Biochemist: The target is a DUF3368 domain-containing protein, with this sequence: MKRPRRVVSGTSLLISLEKIEGGYTFLGQLYDNVLIPPEVLRELAAGAFGSGEAYLSHFGIGDLLQVEASRRSKRDATEHLDPGEREVVELAVEFDLPLLIEEEAGRTVAREIGLGISGSAGQLLQAVRGEIIGPNQASQMITELKRKGRINQQVFEGVKRAIDEEA

The starting design is a 73-residue minibinder: MSEPSDQEWLNEAMRRLAARGASDELLEAFFIDWYVGGFSPAPRELRREKYEALKRGDGAEALRLRERILAYR

Co-folded model of the target and the binder:
Amino acid sequence: MKRPRRVVSGTSLLISLEKIEGGYTFLGQLYDNVLIPPEVLRELAAGAFGSGEAYLSHFGIGDLLQVEASRRSKRDATEHLDPGEREVVELAVEFDLPLLIEEEAGRTVAREIGLGISGSAGQLLQAVRGEIIGPNQASQMITELKRKGRINQQVFEGVKRAIDEEA
Amino acid sequence: MSEPSDQEWLNEAMRRLAARGASDELLEAFFIDWYVGGFSPAPRELRREKYEALKRGDGAEALRLRERILAYR
């Protein structure tokens, strides 16, 4: 039996996809489940939603996002991270899963631990290379990420060029 | 400040590789690997060793470890 495709995600990555057209549909094309700690769901809902349930229902992602709390004692290496970032890294360690994270402090800790990490731009390129989405769709989405301030110019230029080469 | 960001680590690593004559193609592949990341099945220890090599300025070891990581599909 094929194992489910699973990943852990931080808040900033999910906000980036929320802000662009088809972002959550795209995430569902890549993964069967995206594990998030409860703090991440609270952060996602904090702006315009009365609850995490309302957020999940609004975007139609209640089957995609799976809320999980880490049961492990927290590591000293994550102590300085914001609470959401800390929970995300600890959850990824506990489940031995790769991590979708865009915040630099959390990425640094994840790399020091040896977790596989990626972000929104990297997931678009990986999806094109895996033929999950077409280069034109990925080019449009990476452009939206840049326009919305979610990725910097260096990341945009490098990843956009790589996407275009897949055409 | 005492600790560089991930972006600063990456830029320094790329600068050292360029100074050693790395092609634009290799530099781009290294940059993409840094951001796309590795969802390959390589062991966490191997990724940790690569990051430690970059932090100590050992670009040659980091590249060797990158090749080993990429060999895990």
């Amino acid at each position: 039996m094929k194992r489910p495709r699973r990943v852990v995600s931080g808040t900033s990555l999910l906000i980036s996809l929320e802000k662009i057209e088809g972002g959550y549909t795209f995430l569902g094309q890549l993964y069967d489940n995206v594990l998030i700690p409860p703090e991440v769901l609270r952060e996602l809902a904090a702006g315009a939603f009365g609850s995490g349930e309302a957020y999940l229902s609004h975007f139609g992602i209640g089957d995609l996002l799976q809320v999980e709390a880490s049961r492990r004692s927290k590591r000293d290496a994550t102590e300085h991270l914001d609470p959401g970032e800390r929970e995300v890294v600890e959850l990824a360690v506990e489940f031995d899963l790769p991590l979708l994270i865009e915040e630099e402090a959390g990425r640094t800790v994840a790399r020091e631990i040896g977790l596989g990490i990626s972000g929104s731009a990297g997931q678009l390129l990986q999806a094109v290379r895996g033929e999950i989405i077409g280069p034109n769709q990925a080019s449009q989405m990476i452009t939206e990420l840049k326009r919305k301030g979610r990725i910097n110019q260096q990341v945009f230029e490098g990843v956009k060029r790589a996407i275009d080469e897949e055409a | 400040m005492s600790e560089p960001s991930d972006q600063e680590w990456l830029n320094e690593a790329m600068r050292r590789l360029a100074a050693r004559g790395a092609s634009d193609e290799l530099l781009e592949a290294f940059f993409i690997d840094w951001y796309v990341g590795g969802f390959s099945p390589a062991p966490r220890e191997l990724r940790r060793e690569k990051y430690e090599a970059l932090k100590r300025g050992d670009g040659a070891e980091a590249l060797r470890l990158r090749e080993r990581i990429l060999a895990y599909r």

How does it sit on the target?

Structural biologist: All structures and changes in binding here come from computation, not measurement. The binder's first helix reaches target Thr108, Arg111 and Gln154, while its second lies against target Leu125, Val155 and Val159. The following loop meets the target around Pro98 and Ile117, and the third helix runs along target Glu112 to Gly116. Each mutant is compared with the template, meaning the best design so far.

Biochemist: Binder Phe31 rests against target Gln154 and Val155. What does Phe31Tyr do?

Structural biologist: It is predicted to be neutral. Tyrosine keeps the Gln154 contact and loses Val155, while binder Ile32 picks up target Gly158, perhaps an even trade.

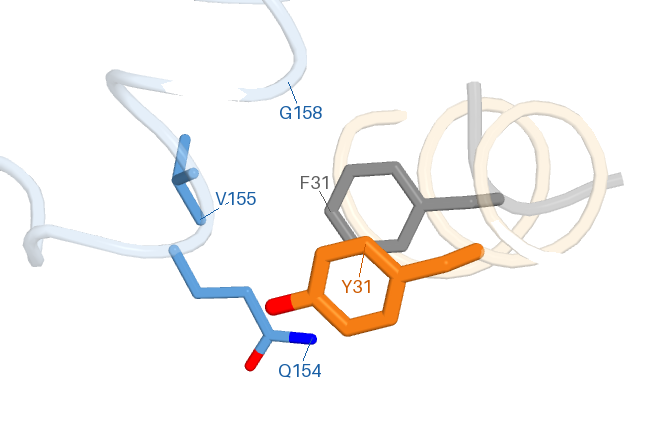
Phe31Tyr, with the old side chain gray, the new one orange, and target Gln154, Val155 and Gly158 blue. Dashes in these pictures mark polar contacts in a single prediction; the text goes by what most predictions agree on, which may be fewer bonds.

Biochemist: And Arg48Tyr? That arginine lies along target Glu112, Ile113 and Gly114.

Structural biologist: A predicted loss. The mutant cannot be placed reliably, but a rigid, uncharged ring may suit the acidic Glu112 less than a flexible, positive side chain does.

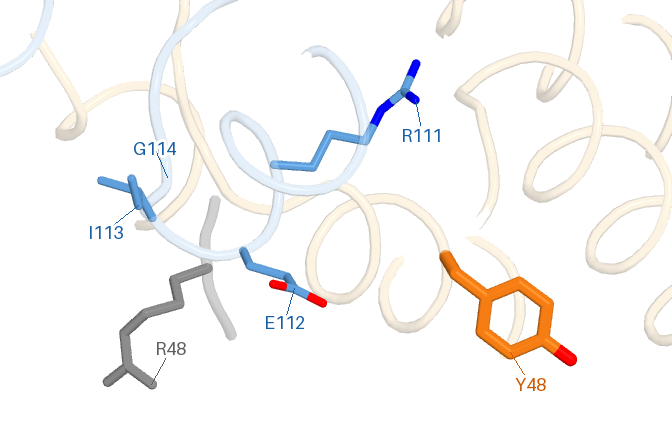
Arg48Tyr laid onto the template's pose, beside target Glu112, Ile113 and Gly114.

Biochemist: Binder Asp6 hydrogen-bonds to target Thr108 and forms a salt bridge with Arg111. What about Asp6Glu?

Structural biologist: Predicted binding is about the same. The longer acid leaves Thr108 for target Glu104 and pairs with both Arg107 and Arg111. Either acid seems to suit these arginines.

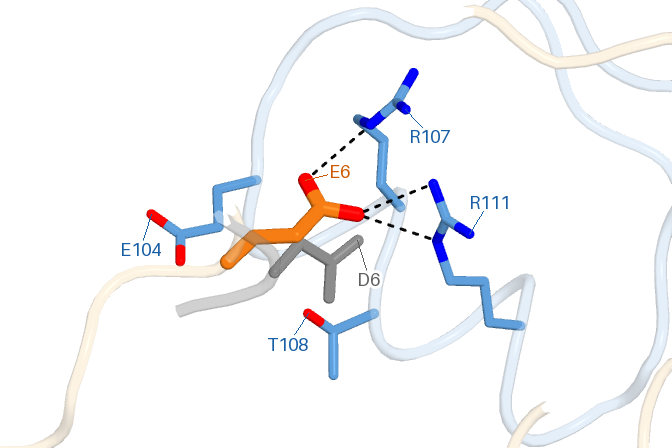
Asp6Glu with target Glu104, Arg107, Thr108 and Arg111.

Biochemist: What happens with Ile32Gly, where isoleucine touches target Leu125 and Val159?

Structural biologist: The mutant is predicted to bind worse, and its placement is uncertain. Glycine has no side chain to cover that hydrophobic patch, and it may also loosen the helix.

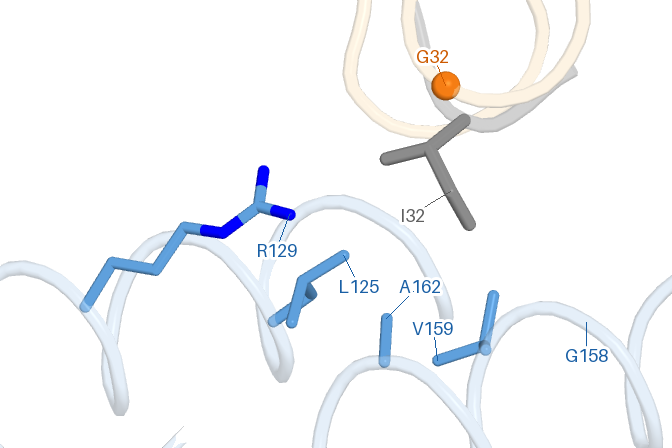
Ile32Gly with target Leu125, Val159 and Ala162.

Biochemist: Back at the ring beside target Gln154 and Val155, how does Phe31Thr fare?

Structural biologist: It is predicted to be neutral. Threonine makes no lasting target contact, which suggests that the ring contributes little in this template.

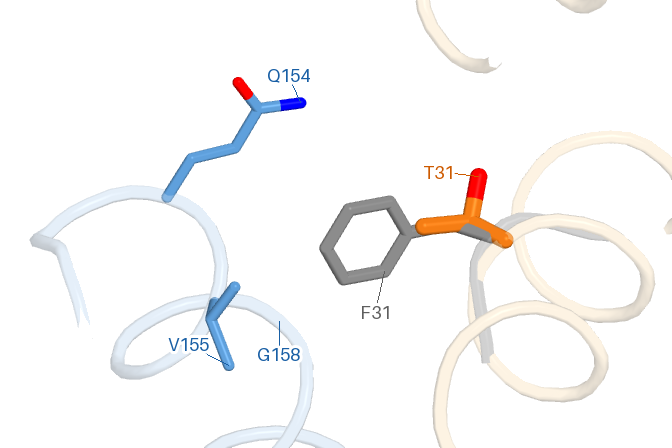
Phe31Thr with target Gln154, Val155 and Gly158.

Biochemist: Phe39, in the binder's loop, sits among target Val7, Pro98, Leu100, Gly116, Ile117 and Ser118. What of Phe39Arg?

Structural biologist: A large predicted loss, with no dependable bound structure. That pocket is mostly nonpolar, so burying a charge there is probably costly.

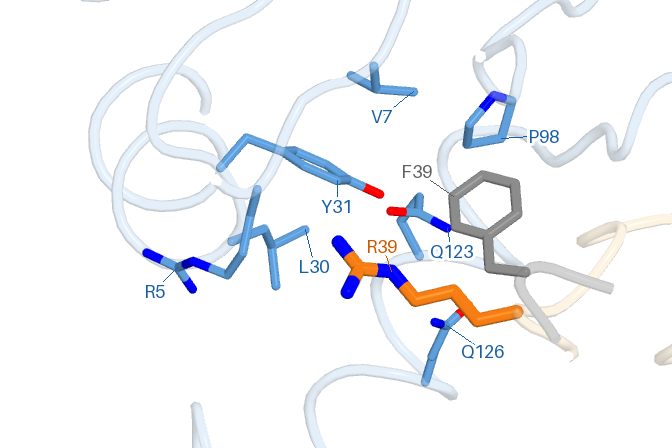
Phe39Arg laid onto the template's pose, near target Val7, Tyr31 and Pro98.

Biochemist: Binder Arg47 lies over target Gly114 and Gly116. How about Arg47Met?

Structural biologist: It is predicted to be strongly deleterious. No clear pose emerges to explain why. Glycines leave their backbone accessible, and arginine may offer it polar interactions that methionine cannot.

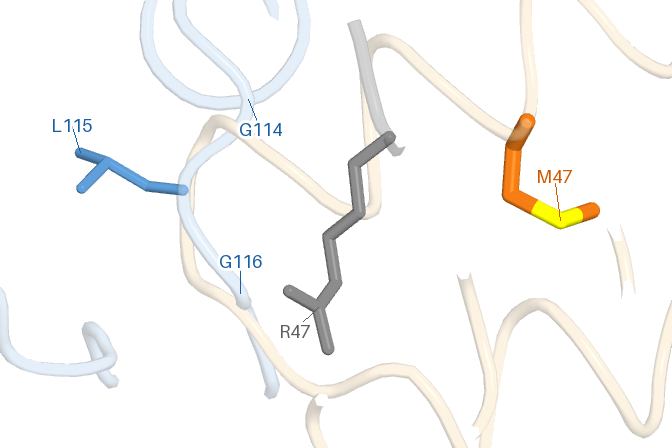
Arg47Met laid onto the template's pose, by target Gly114, Leu115 and Gly116.

Biochemist: And Phe39Leu, in the pocket lined by target Leu100 and Ile117?

Structural biologist: This mutant is predicted to bind far worse, and its position is unresolved. Since both leucine and arginine fall short, the pocket appears to need the size and flat shape of a ring as well as hydrophobicity.

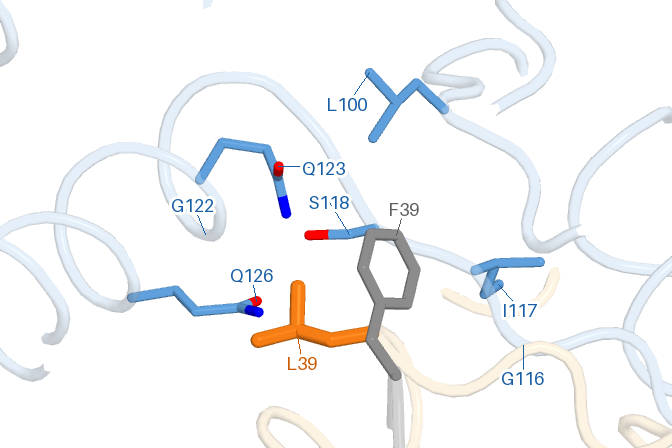
Phe39Leu laid onto the template's pose, near target Leu100, Ile117 and Ser118.

Biochemist: Glu28Phe comes with Tyr35Ile. The glutamate forms a salt bridge with target Arg161 and lies near Glu165, while the tyrosine touches target Val155. What follows?

Structural biologist: A predicted gain, and this mutant becomes the template. Phe28 covers target Gly158, Arg161 and Ala162, while Ile35 only grazes the surface around target Gly122 and Val155. Relief of repulsion from Glu165 may help, as may a smaller residue at 35, but their shares cannot be separated.

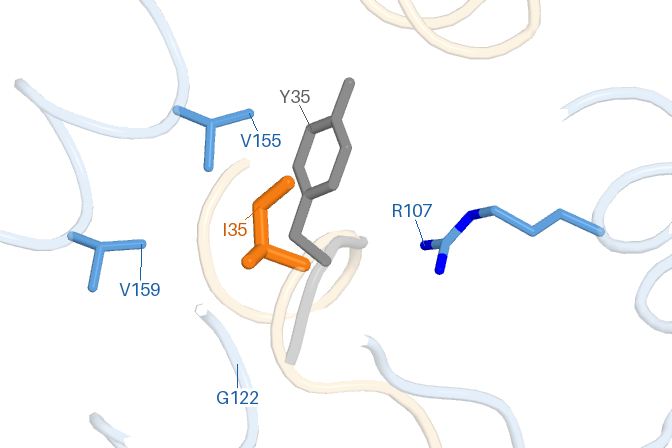
Tyr35Ile with target Arg107, Gly122, Val155 and Val159.

Biochemist: Binder Ile32 now contacts target Leu125 and Ala162. What does Ile32Glu do?

Structural biologist: It is predicted to be strongly deleterious. Glutamate forms a salt bridge with target Arg129 but gives up both nonpolar contacts. Together with the glycine result, that points to a need for hydrophobic bulk.

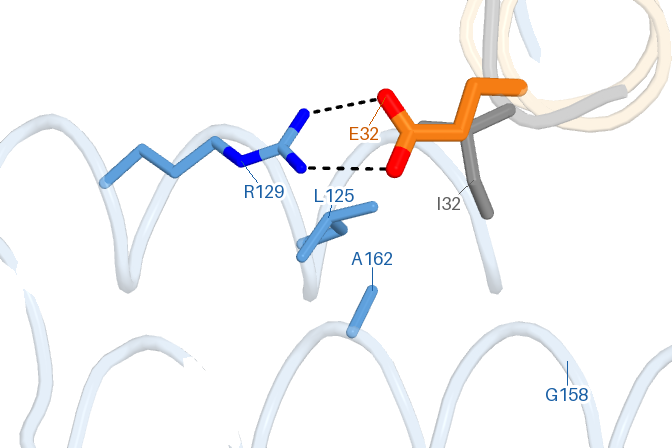
Ile32Glu with target Leu125, Arg129 and Ala162.

Biochemist: What about Phe31Tyr on this template, where the ring meets target Gln154 and Gly158?

Structural biologist: Here it is predicted to bind worse. Tyrosine retains only Gln154, and the losses elsewhere include binder Trp34's backbone hydrogen bond to target Arg111. The substitution was neutral earlier, so the new neighbours at 28 and 35 may leave less room for a hydroxyl.

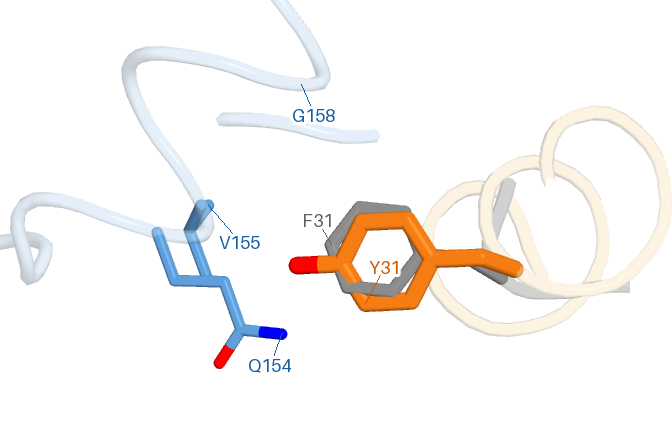
Phe31Tyr with target Gln154, Val155 and Gly158.

Biochemist: Binder Ile35 brushes target Gly122, Val155 and Val159, among others. And Ile35Asn?

Structural biologist: A predicted loss. Asparagine also makes only glancing contact, and the binder's first helix loses hydrogen bonds to target Asn152 and Gln154. An amide at 35 may shed water without finding a good partner.

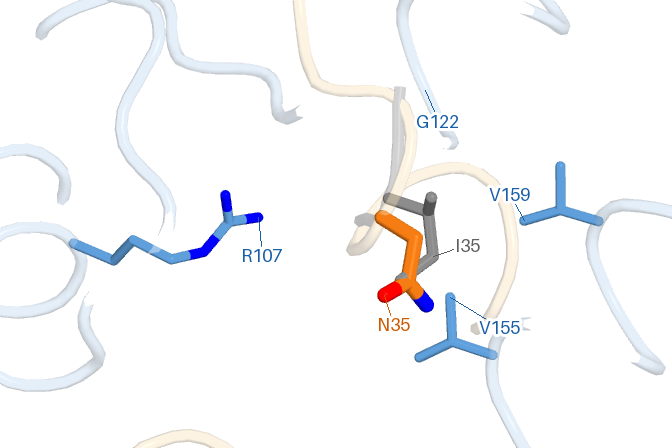
Ile35Asn with target Arg107, Gly122, Val155 and Val159.

Biochemist: How does Gln7Leu with Phe31Arg fare? The glutamine hydrogen-bonds to target Asn152 and Gln154, and the ring touches Gln154 and Gly158.

Structural biologist: The pair is predicted to bind far worse. Leu7 rests against target Gln154 and Val155 without those hydrogen bonds, and Arg31 scarcely reaches Gln154. Either substitution, or both, could be responsible.

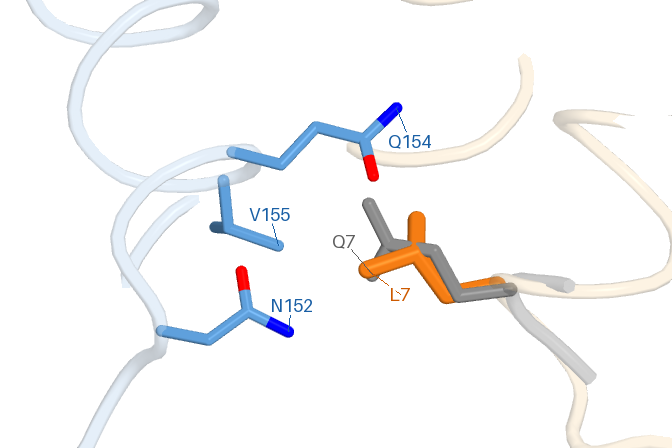
Gln7Leu with target Asn152, Gln154 and Val155.

Biochemist: Take Phe28His with Gly37Asp. The ring covers target Gly158, Arg161 and Ala162, and the glycine just skims target Ile117.

Structural biologist: Together they are predicted to be neutral. His28 keeps Gly158 and Arg161, while Asp37 has no consistent partner. Binder Val36 loses its backbone hydrogen bond to target Ser118, possibly offset by added contacts with target Val155 and Val159.

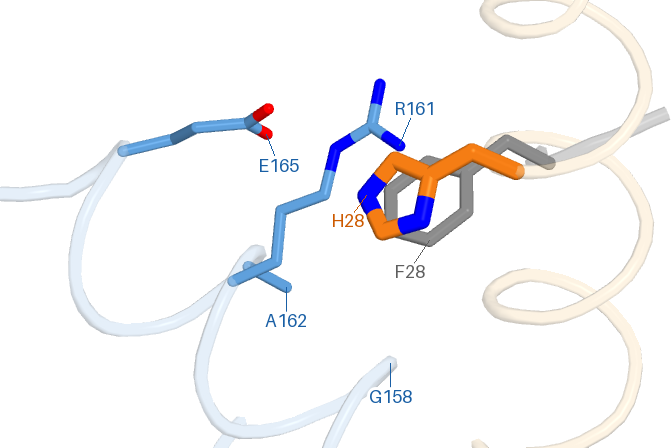
Phe28His with target Gly158, Arg161, Ala162 and Glu165.

Biochemist: And Phe28Arg alone, over that same patch?

Structural biologist: Predicted binding hardly changes. Arginine still leans on target Arg161 despite their like charges. A ring therefore seems dispensable, and the earlier gain may owe more to removing the glutamate or to Ile35.

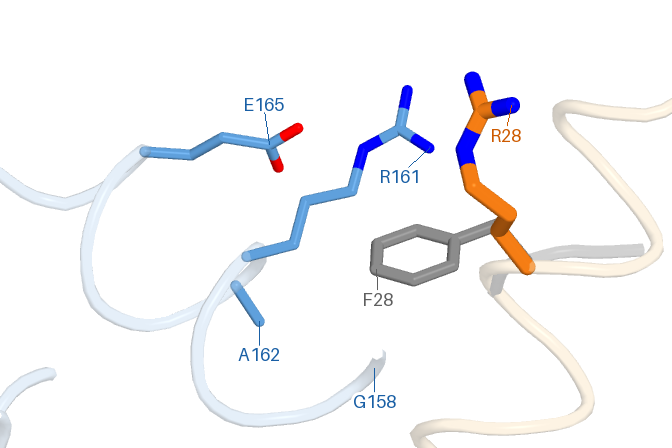
Phe28Arg with target Gly158, Arg161, Ala162 and Glu165.

Biochemist: Trp9, in the binder's first helix, has no stable contact with the target. What does Trp9Gln do?

Structural biologist: It is predicted to be strongly beneficial, and it is carried into the template. Gln9 hydrogen-bonds to target Thr108, and binder Gln7 gains a backbone hydrogen bond to target Glu104. The smaller, polar side chain may let this helix settle against the target, although the third helix loses some contacts.

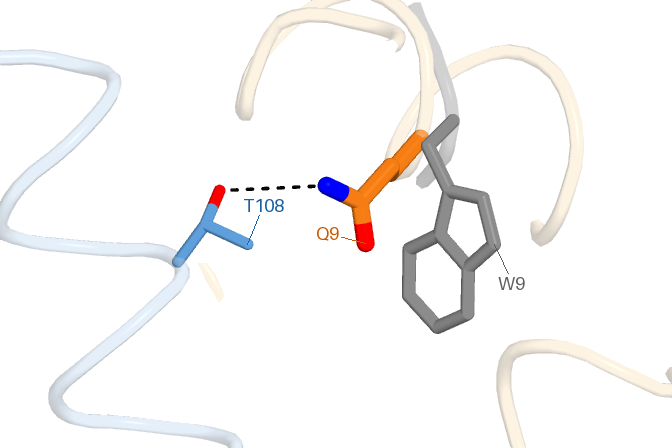
Trp9Gln with target Thr108.

Biochemist: What about Phe31Ile with Arg48Tyr? The ring touches target Gln154 and Gly158, and the arginine touches target Glu112.

Structural biologist: A large predicted loss. Ile31 falls out of steady contact, Tyr48 stays against Glu112, and binder Arg44 loses its hold on target Val93. Arg48Tyr alone was unfavorable earlier, so it plausibly contributes, but the isoleucine may too.

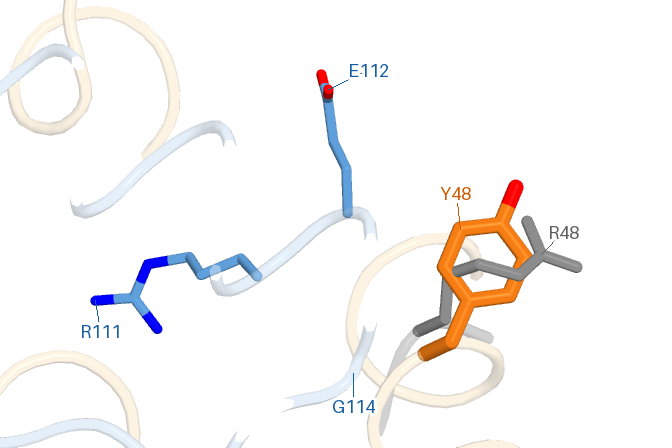
Arg48Tyr with target Arg111, Glu112 and Gly114.

Biochemist: And Val36Lys with Arg48Gln? The valine makes a backbone hydrogen bond to target Ser118 and nestles against Gly122, Leu125 and Gln126, while the arginine meets target Glu112.

Structural biologist: This mutant is predicted to bind far worse, with no trustworthy pose. Lysine may be too long and charged for the valine's niche, and glutamine removes a positive charge near Glu112. Neither can be singled out.

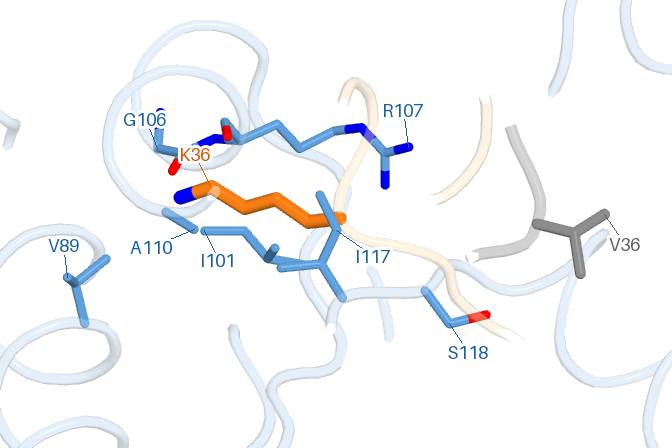
Val36Lys laid onto the template's pose, near target Ile101, Arg107, Ile117 and Ser118.

Biochemist: Which design ranks highest overall?

Structural biologist: The one carrying Trp9Gln, Glu28Phe and Tyr35Ile, which is predicted to bind far better than the start. Its sequence is: MSEPSDQEQLNEAMRRLAARGASDELLFAFFIDWIVGGFSPAPRELRREKYEALKRGDGAEALRLRERILAYR

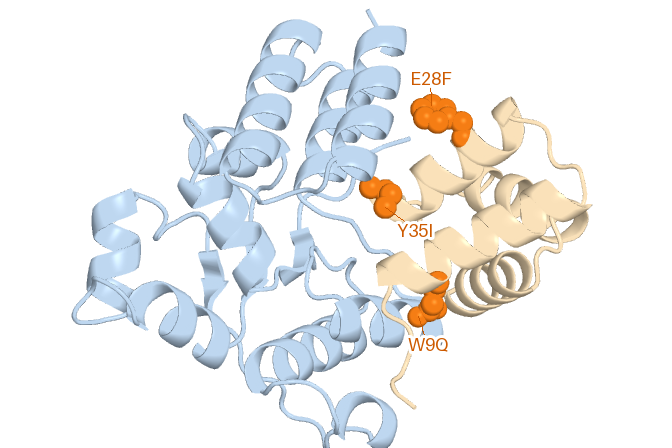
The final complex, with the target pale blue, the binder pale orange, and side chains that differ from the start as orange spheres.

Biochemist: So what does this target want from a binder?

Structural biologist: The predictions favor a nonpolar centre with polar flanks. At the centre, binder Phe39 fills the pocket around target Leu100 and Ile117, and Ile32 supplies hydrophobic bulk near target Val159 and Ala162. Isoleucine is preferred to asparagine at binder position 35, and Val36 is probably worth keeping.

On one flank, they favor glutamine at binder position 9 facing target Thr108, with either acid apparently acceptable at 6 and, less certainly, glutamine at 7 facing target Asn152 and Gln154. On the other, they favor binder Arg47 and Arg48 along target Glu112 to Gly116. Binder position 28 tolerates several side chains, whereas 31 is best left as phenylalanine once 28 and 35 have changed.

They disfavor leucine or arginine at 39, replacing those two arginines with uncharged residues, and glycine or an acid at 32, even when the acid gains a salt bridge.